Biochemist: The target is a leucine-rich repeat domain-containing protein from Capnocytophaga.

Target sequence: MKKYVLNQERNTLLKWLDHSSNIVDMQKDTFLKDITIIGECAFLDCITLEEVILPNKLTTIKHGAFLGCQKLTKIHIPDSVTQWEFSAFLCCESLDFSTLPKRIIETKLNQTIDMPDFIERLLYERINF

Starting minibinder: MEELLELLDLYYRYMDVVENVSDDDDDEEFEELVDAFTALRKAMNKIFRKSPKIRYFFLFGYR

Folding the sequences together gives this model.
């Protein structure tokens, strides 16, 4: 049974498929150990996931990558990660953000979502209805 | 509506905290940063829980 989907170049995890997993150790998988990108929504709503060990070559964690991982308590983010999205850990209700590196807690420029603009669009739609 | 206005307020509060964080490893500044970050994310989580439509738009439709 297929556990995940990679892109054609095999450098990006596009989707995690094994929704019964509670520990994902990407450093111990032949293909996952070499990826550089956790793709958009790759672990979206992986509700059983409690721990993720990210590969040492990882540079990028994209929009919504772990959104909805409500049991996630342990994530090791390697120093090689230089690009990350504010949205990646939304709805990770069990994750203690004080255990994440300071650089992950600080929002970086060039996020996929412009938060003020996003919120203003929502307000406009509700006002007009 | 009040939830969206609160979200915007929390976003600007978080950005203000980020802009004033020094290069020093100050425990109080780090705690303030974590608190602001956590408050913002809790507000987002609450909105997404109440409105799957807004959550979908944020994930797939906004851009």
């Amino acid at each position: 049974m297929k556990k995940y989907v990679l892109n054609q170049e095999r450098n990006t995890l596009l989707k995690w498929l094994d929704h019964s997993s509670n520990i994902v150790d990407m450093q111990k998988d032949t293909f996952l150990k070499d990826i550089t990108i956790i793709g958009e929504c790759a672990f979206l709503d992986c509700i059983t996931l409690e721990e993720v060990i990210l590969p040492n070559k990882l540079t990028t964690i994209k929009h919504g990558a772990f959104l909805g991982c409500q049991k996630l308590t342990k994530i090791h983010i390697p120093d090689s990660v230089t690009q990350w999205e504010f949205s990646a850990f939304l709805c990770c209700e069990s994750l203690d953000f004080s255990t994440l590196p300071k650089r992950i807690i600080e929002t970086k420029l060039n996020q996929t979502i412009d938060m003020p603009d996003f919120i203003e669009r929502l307000l406009y739609e509700r006002i007009n209805f | 509506m009040e939830e969206l206005l609160e979200l915007l307020d929390l976003y600007y509060r978080y950005m203000d905290v980020v802009e004033n964080v020094s290069d020093d490893d100050d425990d109080e500044e780090f705690e303030e940063l974590v608190d602001a970050f956590t408050a913002l994310r809790k507000a987002m989580n609450k909105i997404f829980r109440k409105s799957p439509k807004i959550r979908y738009f944020f994930l797939f439709g906004y851009r």

All structures and binding changes here are computed predictions, not measurements.

What do you predict F30H+R55A does to target engagement?

Structural biologist: Probably weaker engagement. Binder Phe30 lies against target Lys102 and Ile105, but histidine reaches only Lys102. Ala55 gives up the salt bridge to target Asp45. Either loss could matter, and the starting design remains the incumbent.

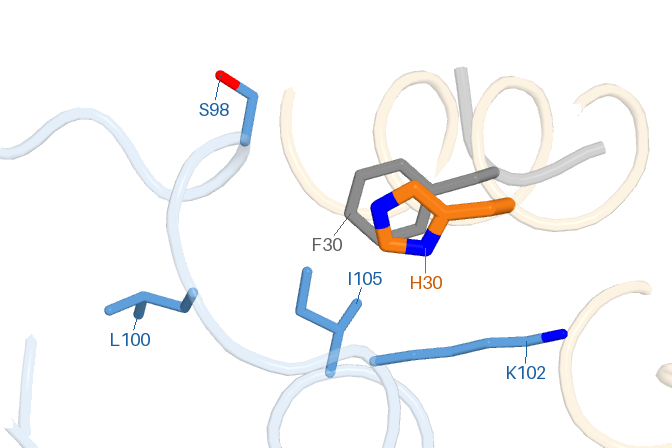
F30H near target Lys102 and Ile105, with the old side chain gray, the new one orange and target residues blue. Throughout, dashed lines are the polar contacts of just the one model drawn; a bond that most other predictions lack is treated as absent in the text.

Biochemist: Does R41Q+L59I+R63N increase binding, decrease it or leave it unchanged?

Structural biologist: Predicted binding increases, so this becomes the incumbent. In helix 2, Gln41 keeps arginine's backbone hydrogen bond to target Phe86 and its contacts with Leu90 and Phe97. Ile59 preserves leucine's contacts, while Asn63 loses a salt bridge to target Glu40. Removing a charge beside a hydrophobic patch may help at 41, but no edit is isolated.

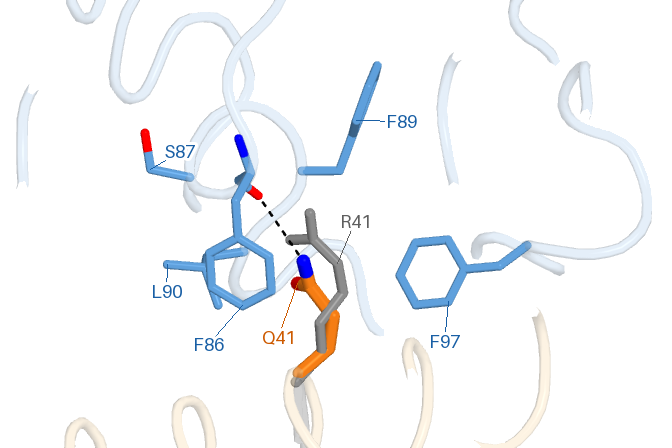
R41Q beside target Phe86, Leu90 and Phe97.

Biochemist: Is Y14R+I54V+G61L tolerated without loss of affinity?

Structural biologist: No, modelled affinity falls. Arg14 loses tyrosine's hydrogen bonds to target Ile105 and Thr107. In helix 3, Ile54 touches target Phe118, Leu122, Ile127 and Phe129, whereas the shorter valine retains only Leu122, suggesting an underfilled patch. Leu61 finds no lasting partner.

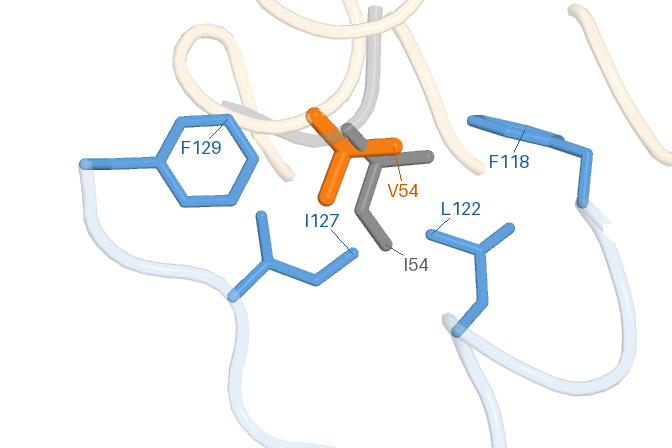
I54V with target Phe118, Leu122, Ile127 and Phe129.

Biochemist: What should L5Q+L8E+G61A do to engagement?

Structural biologist: Probably strengthen it, and all three carry forward. The edited residues' contacts don't explain why: Gln5 and Ala61 have no steady partners, and Glu8 keeps target Ile119 but loses Pro116. Alanine may steady helix 3 better than glycine, which would fit neighboring Tyr62 regaining hydrogen bonds to target Asp117 and Phe118. Leu61, however, brought no net gain in its combination.

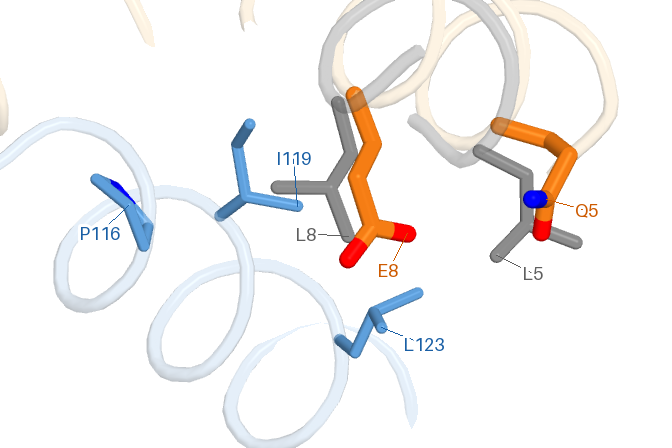
L8E and L5Q near target Pro116, Ile119 and Leu123.

Biochemist: How would you classify binding after Q5L+E8L+F57Y?

Structural biologist: Essentially unchanged in the prediction, so the incumbent stays. The restored helix 1 leucines add contacts with target Leu123 and Pro116, and Tyr57 meets target Phe118 and Leu122 just as phenylalanine does. Extra hydrophobic contact brings no evident benefit here.

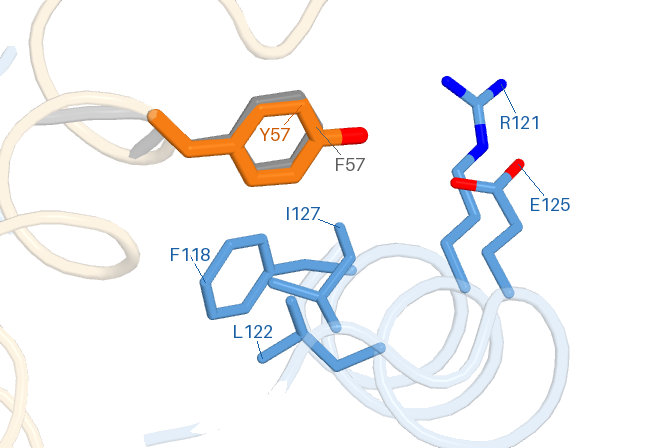
F57Y beside target Phe118 and Leu122.

Biochemist: Does affinity survive Q5L+F37Y?

Structural biologist: Yes, with predicted affinity about the same, and neither edit is adopted. Leu5 makes no lasting contact this time. Tyr37 keeps phenylalanine's place against target Phe86, Phe97 and Ile105, so the site seems to have room for a hydroxyl.

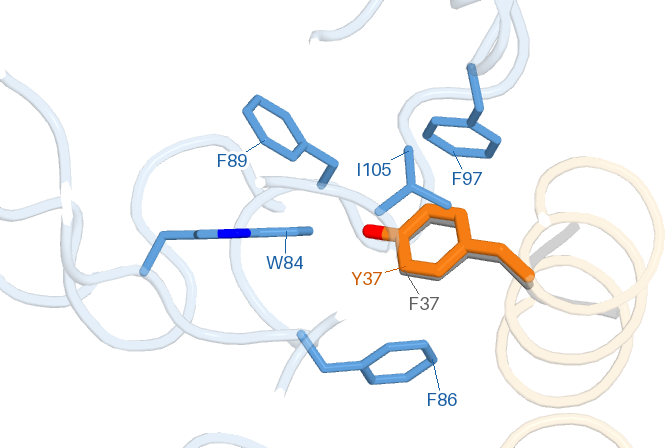
F37Y among target Phe86, Phe97 and Ile105.

Biochemist: What is your prediction for F57Y+N63R?

Structural biologist: Probably no change in engagement, leaving the incumbent in place. Tyr57 adds target Ile127 to its neighbors. At the binder's C-terminus, Asn63 now hydrogen-bonds to target His63, and arginine trades that for the Glu40 salt bridge, plausibly an even exchange.

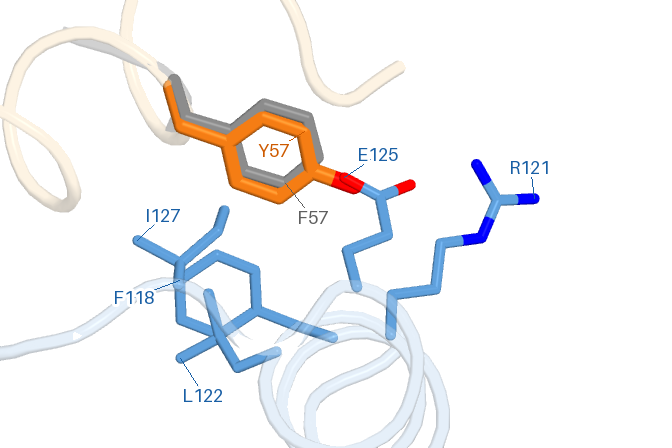
F57Y with target Phe118, Leu122 and Ile127.

Biochemist: Does binding rise, fall or hold with E8L+V21D+R55A?

Structural biologist: It is predicted to fall. Leu8 regains target Pro116. In the binder's first loop, Val21 touches target Glu106; aspartate forms a salt bridge with target Lys102 but brings like charge close to Glu106. Ala55 again forfeits the bridge to target Asp45, making it a recurring suspect.

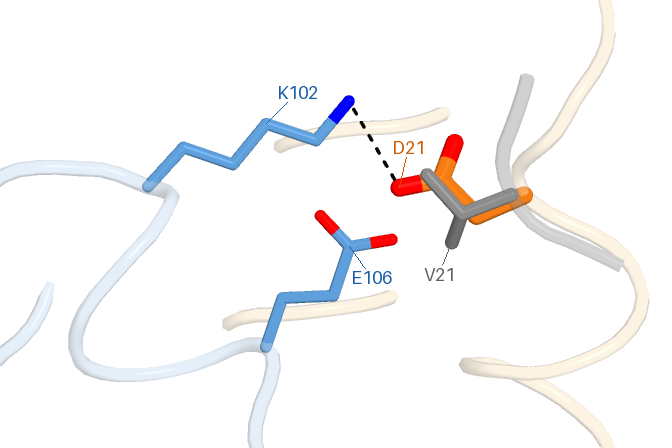
V21D near target Lys102 and Glu106.

Biochemist: Is M44L+I54Q+F58S tolerated?

Structural biologist: No, predicted affinity drops sharply and the pose shifts. Binder Phe58 nestles among target His63, Ser87, Leu90, Ile113 and Phe118, while serine merely grazes Arg121. Gln54 loses target Leu122 and Phe129. Binder Leu44 stays engaged, exchanging target Met115 for Phe86. I suspect the polar replacements remove helix 3's hydrophobic anchors.

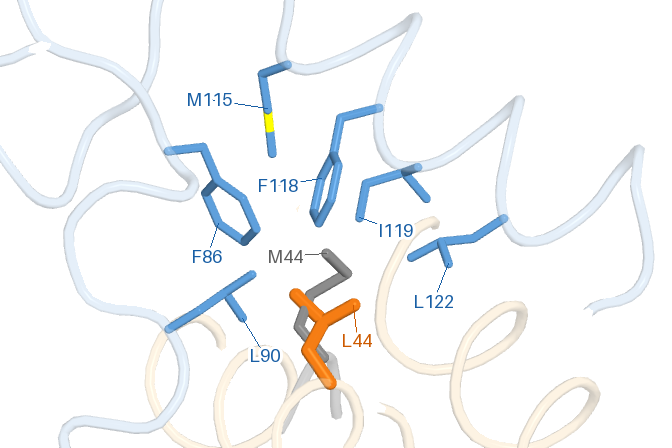
M44L near target Phe86, Leu90, Met115 and Phe118.

Biochemist: What would F37W+R55G+Y62E mean for engagement?

Structural biologist: Probably much weaker engagement. Trp37 keeps the same partners, but Gly55 loses the bridge to target Asp45 and may loosen the helix. Binder Tyr62 combines ring contacts with hydrogen bonds to target Asp114, Asp117 and Phe118. Glutamate gives up those bonds for one to target His63 and approaches the like-charged Glu85.

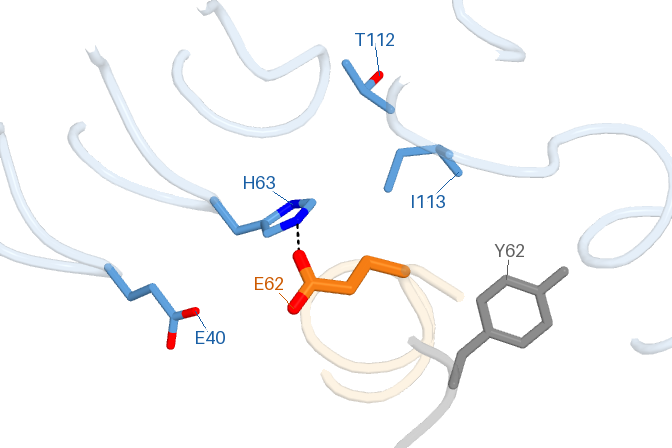
Y62E near target Glu40, His63, Thr112 and Ile113, with the old binder laid onto the new pose.

Biochemist: How do you classify the effect of E2V+V34A+Q41I?

Structural biologist: Computed binding is about unchanged, so the incumbent stands. Binder position 2 has no steady contact either way, and Ala34 keeps target Ser98 while losing Phe97. Ile41 retains contact with target Phe86, Leu90 and Phe97 without glutamine's hydrogen bond, suggesting that bond is dispensable.

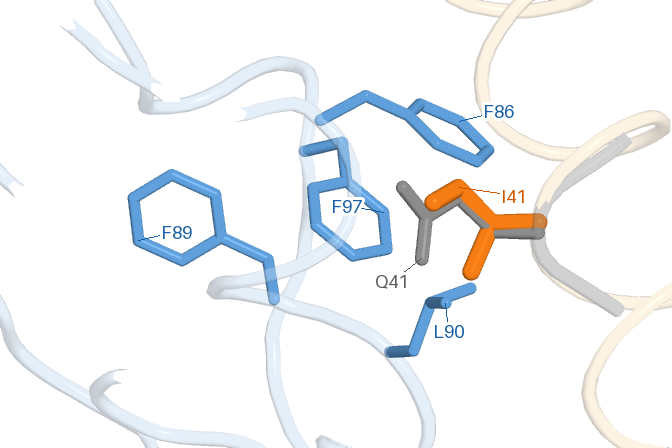
Q41I against target Phe86, Leu90 and Phe97.

Biochemist: Can the binder take Y11I+F57H+N63R without losing affinity?

Structural biologist: Yes, predicted affinity holds roughly level, though nothing carries forward. Ile11 touches target Ile119 instead of Met115 and Pro116. His57 exchanges hydrophobic contacts for a hydrogen bond to target Arg121, and Arg63 finds no stable partner. These binder positions appear adaptable, at least together.

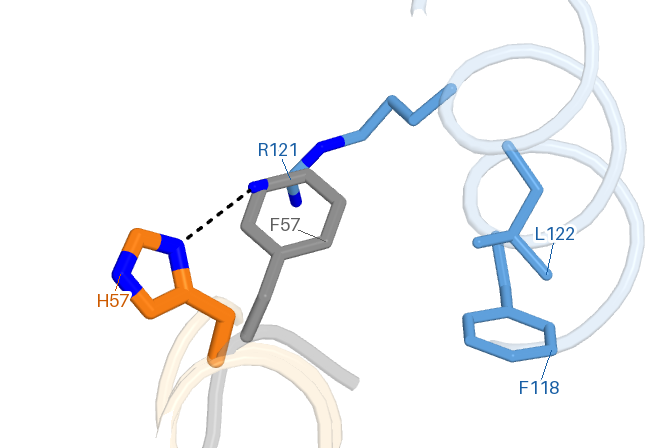
F57H near target Phe118, Arg121 and Leu122.

Biochemist: What do you expect from E8L+F37Y?

Structural biologist: Probably stronger engagement, giving a new incumbent. Leu8 spreads across target Met115, Pro116 and Ile119, where glutamate reaches only Ile119. Tyr37 keeps its partners, and binder Tyr11 and Ser51 gain hydrogen bonds to the backbone of target Ile113 and Asn128. Both edits appeared earlier in neutral steps alongside Q5L, so the benefit may depend on their pairing or on keeping Gln5.

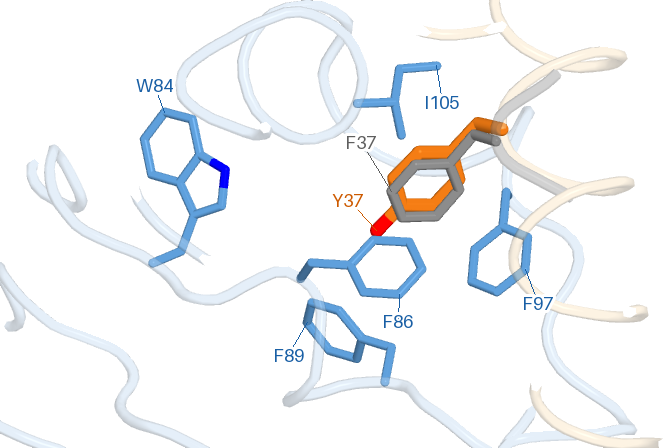
F37Y beside target Phe86, Phe97 and Ile105.

Biochemist: Is binding higher, lower or the same with S22D+L33D+F60N?

Structural biologist: Lower, by prediction. Asp22 loses the backbone hydrogen bond to target Lys102. Binder Leu33 rests against target Lys102, Ile105 and Glu106, but aspartate keeps only Glu106, whose charge should repel it. Asn60 also lets go of target Leu44, so each edit offers a possible cause.

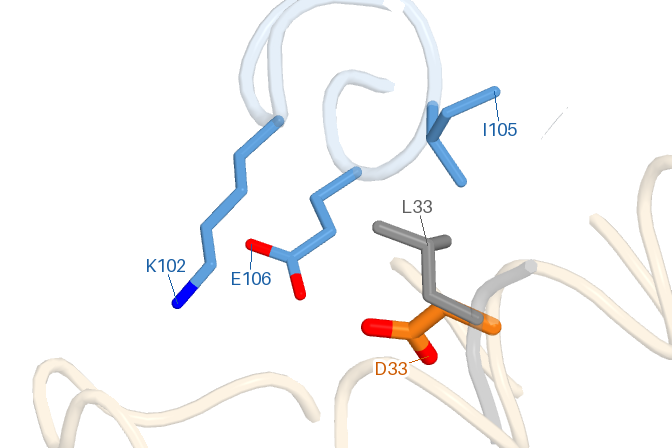
L33D near target Lys102, Ile105 and Glu106.

Biochemist: Does Y12L+R49K preserve affinity?

Structural biologist: No, modelled affinity declines. Binder Tyr12 only brushes target Pro116, and Lys49 keeps arginine's salt bridge to target Glu93, so these contacts explain little. Elsewhere, the newly gained hydrogen bonds from binder Tyr11 and Ser51 disappear, which might contribute.

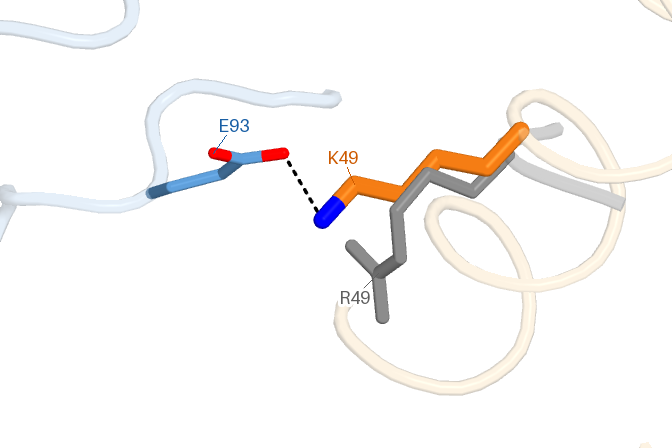
R49K with target Glu93.

Biochemist: What consequence do you predict for L8F+Q41K?

Structural biologist: Probably far weaker engagement. Phe8 loses target Met115, and binder Tyr11 loses its bond to target Ile113. Lys41 retains all of glutamine's contacts. A charge beside target Phe86, Leu90 and Phe97 could be costly, consistent with the gain when Arg41 was replaced, but the bulkier Phe8 could also be responsible.

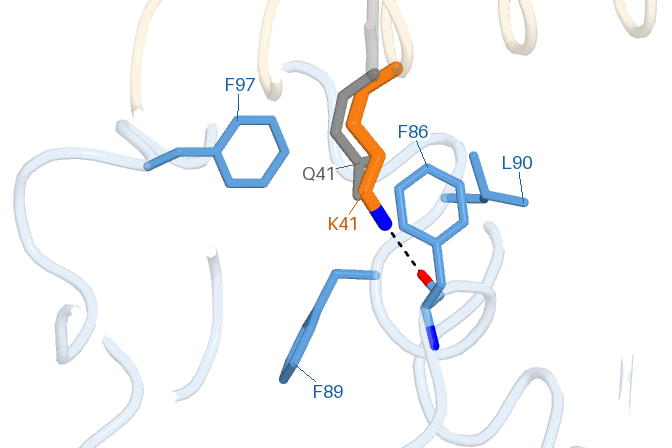
Q41K among target Phe86, Leu90 and Phe97.

Biochemist: Which way does binding go with Y11I+Q41F+F60M?

Structural biologist: Steeply down, in the prediction. Ile11 keeps its hydrophobic partners but cannot supply tyrosine's hydrogen bond to target Ile113. Phe41 adds target Phe89 while losing the bond to Phe86, and Met60 loses target Leu44. Since Ile11 and Ile41 each appeared in neutral steps, I lean toward excess bulk at 41 or the loss at 60.

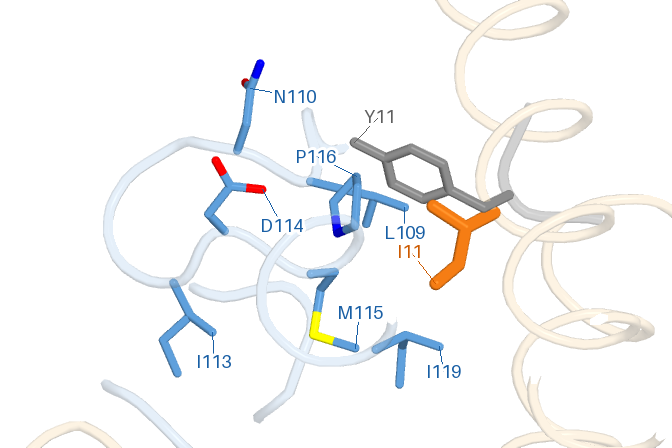
Y11I near target Leu109, Ile113, Met115 and Pro116.

Biochemist: Is Y37I+S51W tolerated?

Structural biologist: No, expected affinity falls. Ile37 still meets target Phe86 and Phe97 but misses Ile105, which phenylalanine, tyrosine and tryptophan all reach. In the binder's second loop, Trp51 keeps target Phe129 but loses serine's hydrogen bond to Asn128. Either could account for the decline.

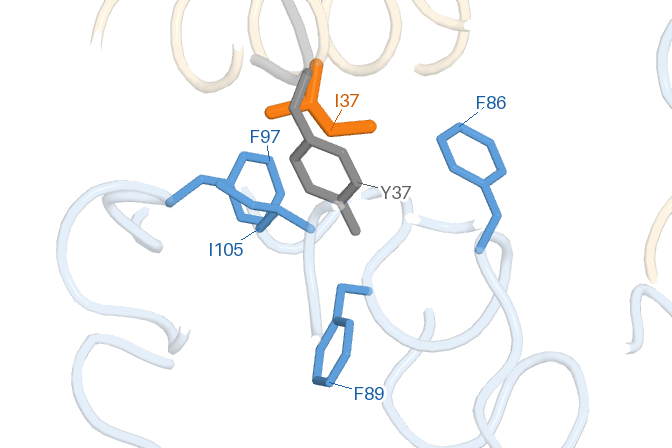
Y37I with target Phe86, Phe97 and Ile105.

Biochemist: What should R49N+F60D do to engagement?

Structural biologist: Probably weaken it greatly. Asn49 reduces the salt bridge with target Glu93 to a hydrogen bond, and Asp60 abandons target Leu44. Every replacement of binder Phe60 loses that contact and accompanies a predicted decline, though always with other edits.

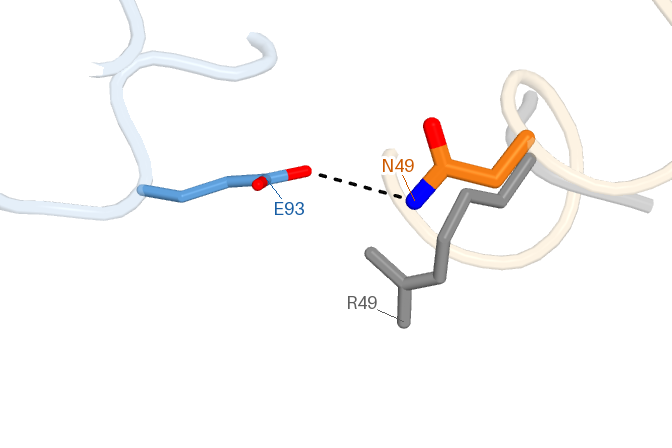
R49N beside target Glu93.

Biochemist: Which design is best overall?

Structural biologist: The incumbent established by E8L+F37Y. It differs from the start by L5Q+F37Y+R41Q+L59I+G61A+R63N, with Leu8 restored. Its predicted binding is far better than the starting design's, and its interface is modelled with confidence.

Final sequence: MEELQELLDLYYRYMDVVENVSDDDDDEEFEELVDAYTALQKAMNKIFRKSPKIRYFFIFAYN

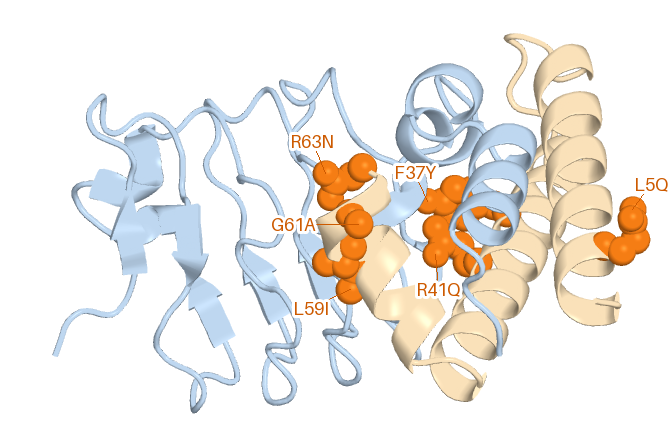
The whole final complex, with the target pale blue, the binder pale orange and side chains that differ from the start as orange spheres.

Biochemist: What does this target want from a binder?

Structural biologist: The predictions favor broad hydrophobic coverage edged with polar contacts, although grouped edits make each assignment an inference. In binder helix 1, they favor Leu8 and Tyr11 over target Met115 and Pro116, with Tyr14 bonding to the Ile105 backbone. Helix 2 does best with hydrophobic Phe30 and Leu33 beside target Ile105, an aromatic at 37, and a neutral, medium-sized residue at 41 against target Phe86, Leu90 and Phe97.

In helix 3, they favor Ile54, Phe58 and Tyr62 around target Phe118, with Ile59 and Phe60 on target Leu44. Binder Arg49 and Arg55 supply salt bridges to target Glu93 and Asp45, while binder positions 2, 57 and 63 look more permissive.

The predictions argue against acidic side chains near target Glu106 or at binder positions 60 and 62, lysine or phenylalanine at 41, removing either salt-bridging arginine, and making helix 3's hydrophobic anchors smaller or polar.